Side-chain replacements in a minibinder for MoaD

The target is MoaD from Betaproteobacteria, a small sulfur carrier in molybdenum cofactor biosynthesis.

Target sequence: MLQIHYMAKLREELDVSNERIDWAGGTVDELLNVLRGRGEPWQSTLSPANVYKVAVNQEIVHDFQAQVAPDAEVAILPPVTGG

Starting binder, 84 residues: SEQAEIEEANKLEVKLYAQYILETGKEEGIPLEEAKQMVKNYLRAFVKKNGISDKQRKKLVKVAKARIARHEKKLAAEALAANQ

The site on MoaD spans strands and neighboring loops. Nonpolar Met7, Ala55, Ile60, Leu77 and Val80 lie among polar or charged residues such as Arg11, Lys53, Gln58 and Glu59. The binder meets this surface mainly with its first helix.

All structures and binding effects here are computed estimates, untested by experiment. Each mutant is made from the current lead, the best binder so far, and compared with it.

Problem. State how Leu16Arg, in helix 1, alters the interaction between binder and target.

Solution. The predicted interaction is greatly diminished. Binder Leu16 rests against the target's Ala55, Gln58 and Leu77, and with arginine no reliable bound arrangement emerges. A long, charged side chain probably fits poorly on this largely nonpolar patch.

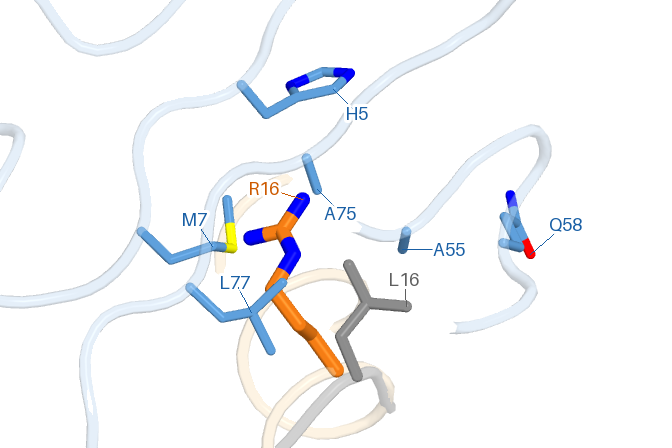
Leu16Arg laid onto the earlier pose near target Ala55, Gln58 and Leu77, with the old side chain gray, the new one orange and target residues blue. The close-ups each come from a single predicted structure, whose polar contacts are dashed; the discussion ignores those that don't recur across predictions.

Problem. Does the binder bind better with Gln19Met and Tyr20Trp, both in helix 1?

Solution. Yes, better, by prediction, and this mutant becomes the current lead. Binder Tyr20 lay against target Lys53, whereas the broader tryptophan also reaches Tyr52, Ile60, Leu77, Pro78 and Pro79. Binder Met19 only grazes target Ile60, where glutamine had packed, and polar links to target His62 and Glu59 disappear. The wider nonpolar contact plausibly outweighs these losses, though neither replacement is tested alone.

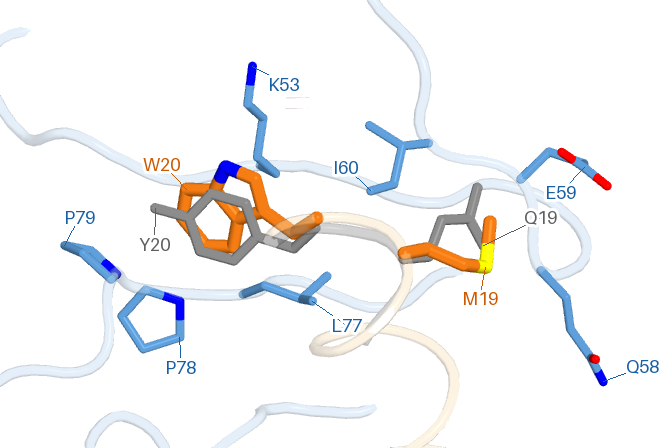
Gln19Met and Tyr20Trp with target Lys53, Ile60, Leu77 and Pro79.

Problem. Tighter or looser binding after Leu12Gln and Trp20Tyr in helix 1?

Solution. Much looser, in the model, with no dependable placement on the target. Binder Leu12 had covered target His5, Met7 and Gln58. Since the starting binder docks with tyrosine at 20, suspicion falls on the polar glutamine.

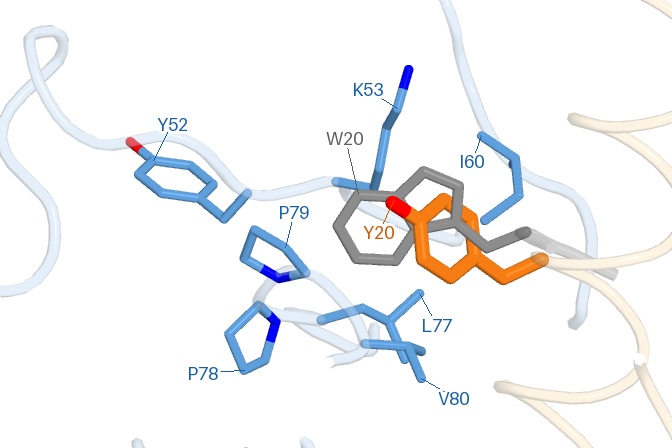
Trp20Tyr with target Lys53, Ile60 and Pro78.

Problem. How do Glu13Ile and Trp20Met, in helix 1, alter the interaction?

Solution. It is predicted to be sharply diminished, and no convincing complex forms. Binder Glu13 had touched target Met7, hydrogen-bonded to the Ala8 backbone and formed a salt bridge with Arg11. Isoleucine can make neither polar link, and methionine lacks tryptophan's broad ring, so either could contribute.

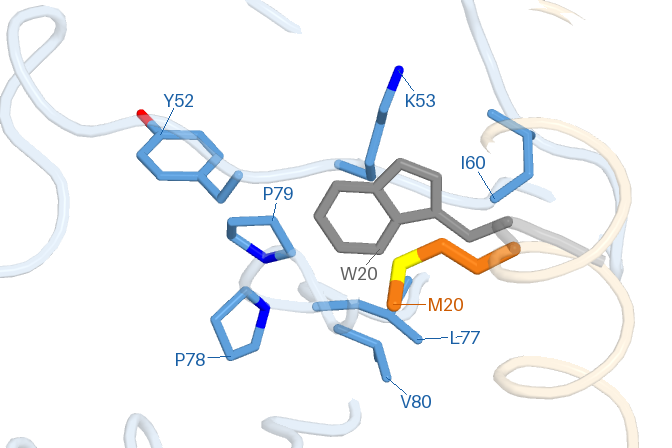
Trp20Met with target Lys53, Ile60 and Leu77.

Problem. Does Tyr17Leu, in helix 1, make the binder bind better?

Solution. No, predicted binding is far worse. Binder Tyr17 lies across target Met7, Ala8, Leu77, Pro78 and Val80 and hydrogen-bonds to the Pro78 backbone. Leucine has neither that reach nor the hydroxyl, which may be why the mutant finds no secure position.

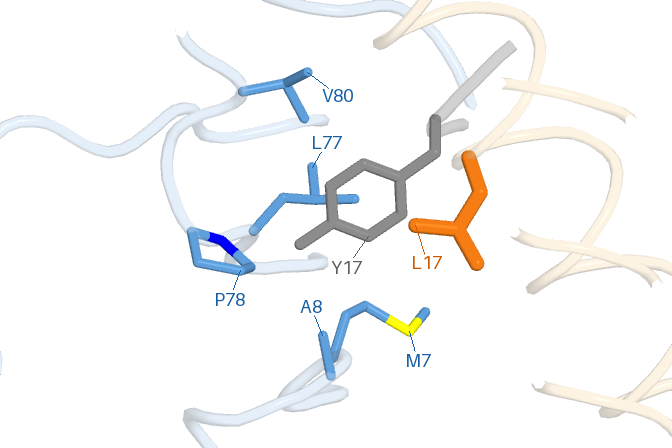
Tyr17Leu with target Met7, Pro78 and Val80.

Problem. Tighter or looser after Leu16Val?

Solution. Far looser, as computed, and the docking becomes uncertain. Valine is still nonpolar, but it is shorter and less favorable in a helix. It probably cannot reach target Ala55 and Leu77 as leucine does.

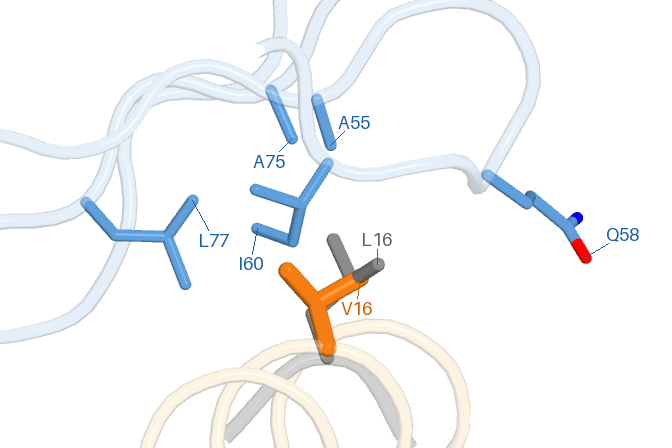
Leu16Val with target Ala55, Gln58 and Leu77.

Problem. State how Glu13Leu alters the interaction.

Solution. The modeled interaction is greatly diminished, leaving no trustworthy pose. With the binder's Trp20 intact, this loss belongs to position 13. Leucine might still touch target Met7, but the bonds to Arg11 and the Ala8 backbone appear to matter more.

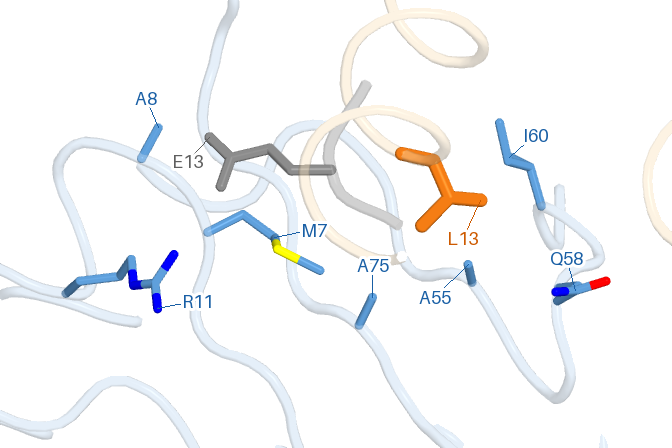
Glu13Leu with target Met7, Ala8 and Arg11.

Problem. Is binding better with Trp20Leu?

Solution. No, it is predicted to be about the same, and the current lead keeps tryptophan. Leucine holds only target Lys53 and Ile60. Binder Met19 settles onto target Gln58 and Ile60, while binder Leu12 and Leu16 lose some packing. These shifts may offset one another, and the large ring seems dispensable.

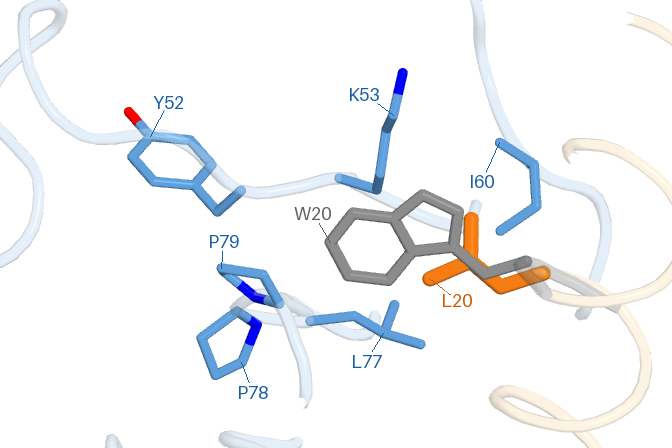
Trp20Leu with target Lys53, Ile60 and Pro79.

Problem. Tighter or looser binding after Leu12Glu?

Solution. Much looser is the prediction, with no settled binding mode. Glutamate brings a charge to where leucine covered target His5, Met7 and Gln58, and stripping water from that charge is probably costly.

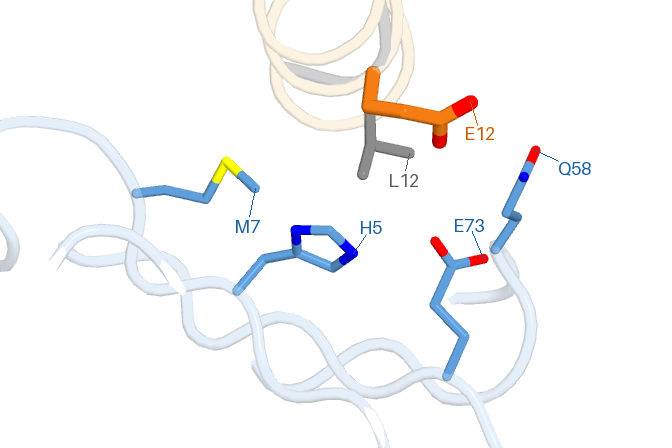
Leu12Glu laid onto the earlier pose, with target His5, Met7, Gln58 and Glu73.

Problem. What does Leu12Phe do to the interaction?

Solution. It greatly diminishes the computed interaction, and the binder cannot be placed reliably. Nonpolar character is evidently not enough. The space beside target His5 and Met7 seems to suit leucine's shape better than a rigid ring.

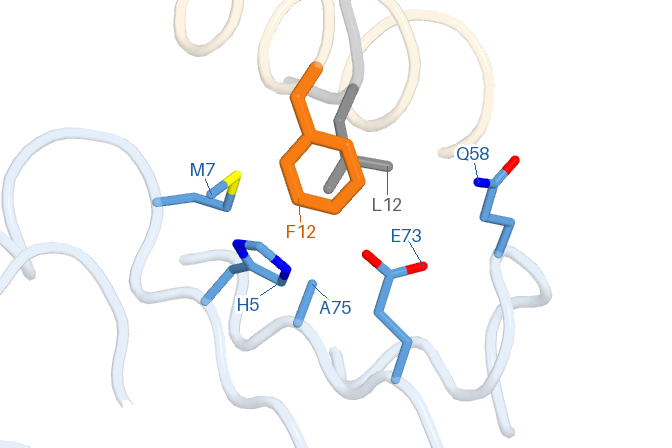
Leu12Phe with target His5, Met7 and Gln58.

Problem. Does the binder bind better with Tyr17Leu and Trp20Met together?

Solution. No, far worse in the model, which yields no credible complex. Both binder rings that met target Leu77 and Pro78 are gone. Tyr17Leu was already damaging alone, so we learn little about methionine at 20.

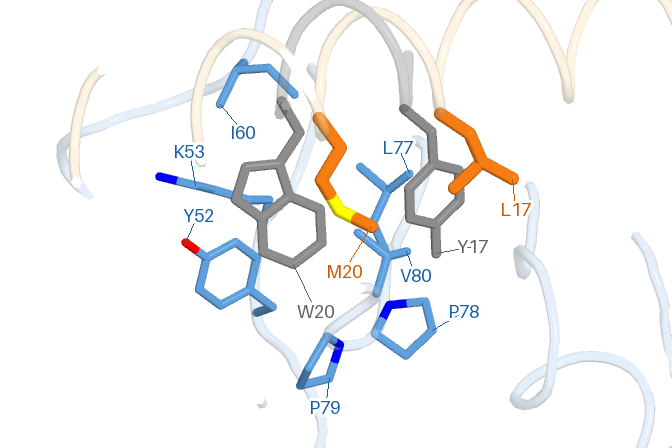
Tyr17Leu and Trp20Met with target Leu77, Pro78 and Val80.

Problem. Tighter or looser after Leu16Val with Trp20Thr?

Solution. Binding is expected to be far looser, and the pose is unresolved. Two binder side chains that met target Leu77 become short and branched near the backbone. Valine alone caused a large loss, leaving threonine's share unknown.

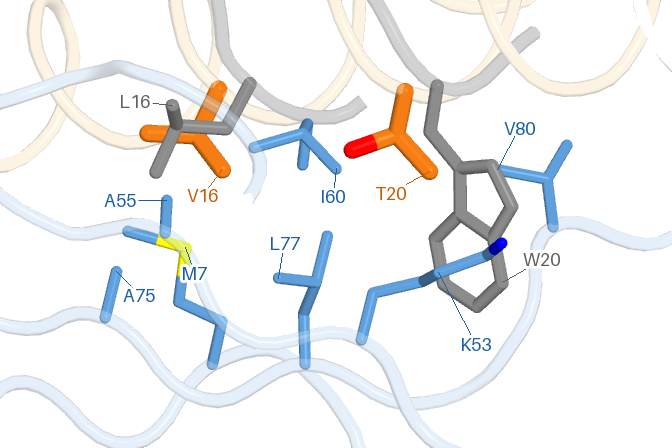
Leu16Val and Trp20Thr with target Lys53, Ala55, Ile60 and Leu77.

Problem. State how Glu23Ile in helix 1 and Asn50Glu in helix 2 alter the interaction.

Solution. The predicted interaction is greatly diminished. Binder Glu23 only brushed target Ile60 and His62, and isoleucine now packs against Ile60, while binder position 50 loses its faint contact with target Arg11. The binder shifts and gains some contacts, but its Leu12 and Glu13 both leave target Met7. That displacement may explain the loss, though we cannot assign it to either replacement.

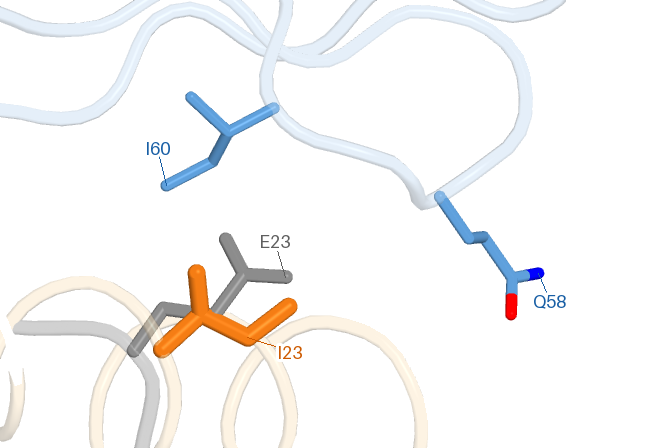
Glu23Ile with target Gln58 and Ile60, the old binder laid onto the new pose.

Problem. Is binding better with Leu16Ala and Gly25Ala, both in helix 1?

Solution. No, it is computed to be far worse, without a clear docking position. Binder Gly25 had no lasting target contact. The likelier cause is at 16, where alanine, even shorter than valine, would leave a gap over target Ala55 and Leu77.

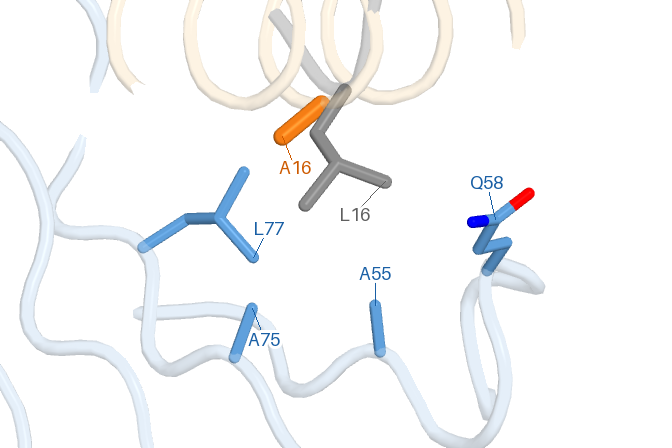
Leu16Ala with target Ala55, Gln58 and Leu77.

Problem. Tighter or looser after Met19Gln and Thr24Glu in helix 1?

Solution. Tighter, by prediction, and both pass into the current lead. The restored glutamine rests on target Ile60, which methionine only skimmed. Binder position 24 makes no consistent contact in either model. Elsewhere, binder Glu23 hydrogen-bonds to target His62, and binder Arg67 engages the target's Gln58 backbone and Glu59 charge. The benefit may be partly indirect, and neither replacement can claim it alone.

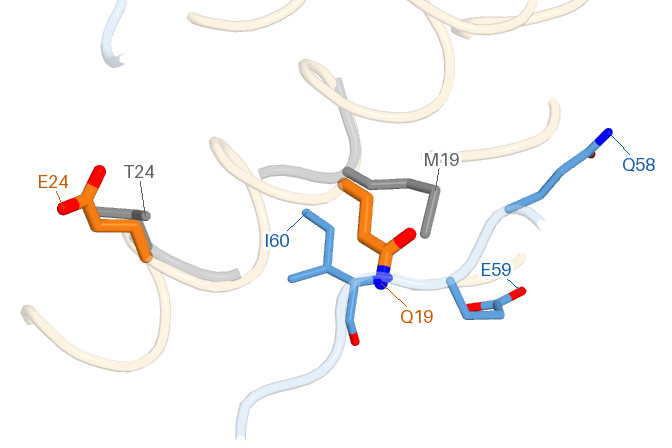
Met19Gln and Thr24Glu with target Gln58, Glu59 and Ile60.

Problem. How do Leu12Gln and Asn50His alter the interaction?

Solution. The modeled interaction is sharply diminished. Glutamine keeps contact with target His5 and Met7 but loses Gln58, while histidine, like asparagine, hardly reaches target Arg11. Such modest changes do not explain so large a drop, although it agrees with the other replacements of binder Leu12.

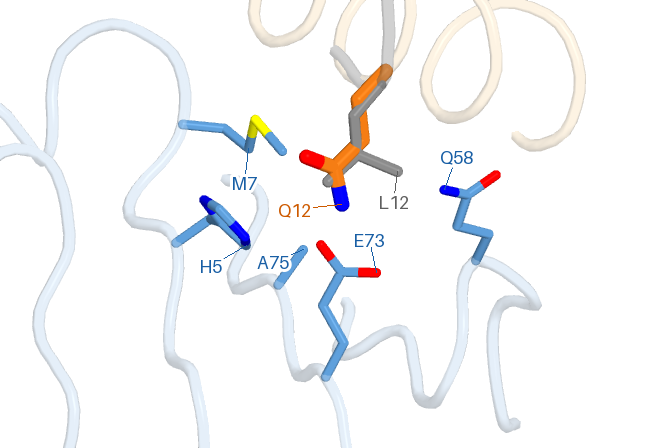
Leu12Gln with target His5, Met7 and Gln58.

Problem. Does the binder bind better with Glu8Tyr, in helix 1?

Solution. Yes, predicted binding is better, and the tyrosine joins the current lead. Glutamate had no stable partner on the target. Tyrosine hydrogen-bonds to target Gln58 and Glu73 and lies against Glu73, apparently extending the interface. Its hydroxyl can donate a hydrogen bond to an acid that glutamate would tend to repel.

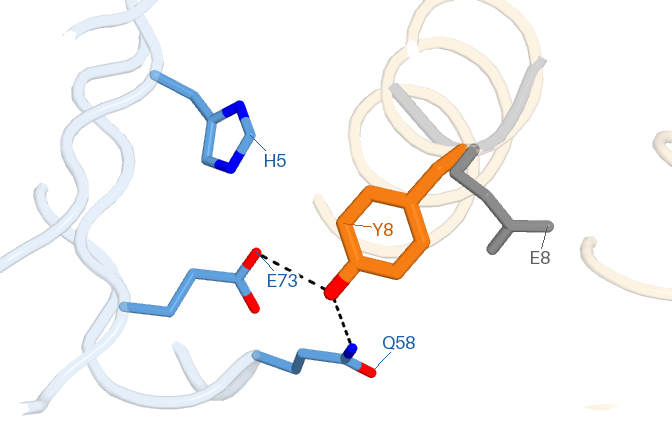
Glu8Tyr with target His5, Gln58 and Glu73.

Problem. Tighter or looser after Asn50Leu in helix 2 and Arg67Ser in helix 3?

Solution. Neither, really, as modeled, so the current lead stands. Neither new side chain holds the target. Binder Arg67's links to target Gln58 and Glu59 vanish, as does binder Arg70's salt bridge to that glutamate, while binder Tyr17 gains contact with target Met7 and Ala8. Perhaps this packing compensates, or those polar links add little.

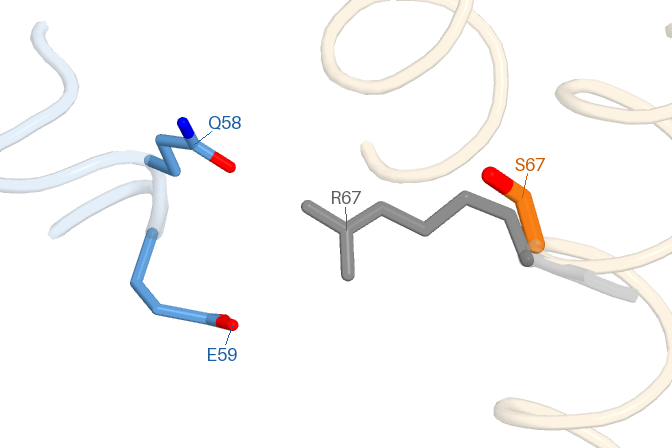
Arg67Ser with target Gln58 and Glu59.

The best design overall carries Glu8Tyr, Tyr20Trp and Thr24Glu, with position 19 back at glutamine, and is predicted to bind far better than the start.

Final sequence: SEQAEIEYANKLEVKLYAQWILEEGKEEGIPLEEAKQMVKNYLRAFVKKNGISDKQRKKLVKVAKARIARHEKKLAAEALAANQ

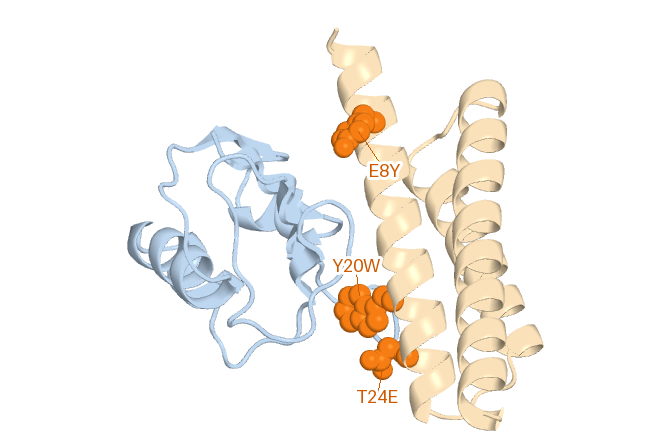
The whole final complex, with the target pale blue, the binder pale orange and side chains that differ from the start as orange spheres.

What, then, does MoaD want from a binder? The predictions favor a closely fitted face on helix 1. They favor leucine at 12 against target His5 and Met7, and leucine at 16 over target Ala55 and Leu77. Alongside these, glutamate at 13 pairs with target Arg11 and the Ala8 backbone, and tyrosine at 17 offers a ring and a hydrogen bond to the backbone of target Pro78. Binder position 20 takes tryptophan or leucine about equally well against target Lys53 and Ile60.

Around that core, the models favor tyrosine at 8, reaching target Gln58 and Glu73, and the binder pair Gln19 and Glu24, the latter forming a salt bridge with target Lys53 in the final complex. The salt bridges from helix 3 appear optional. The predictions argue against polar or aromatic replacements at 12, charged or shorter ones at 16, nonpolar ones at 13, and giving up the tyrosine at 17.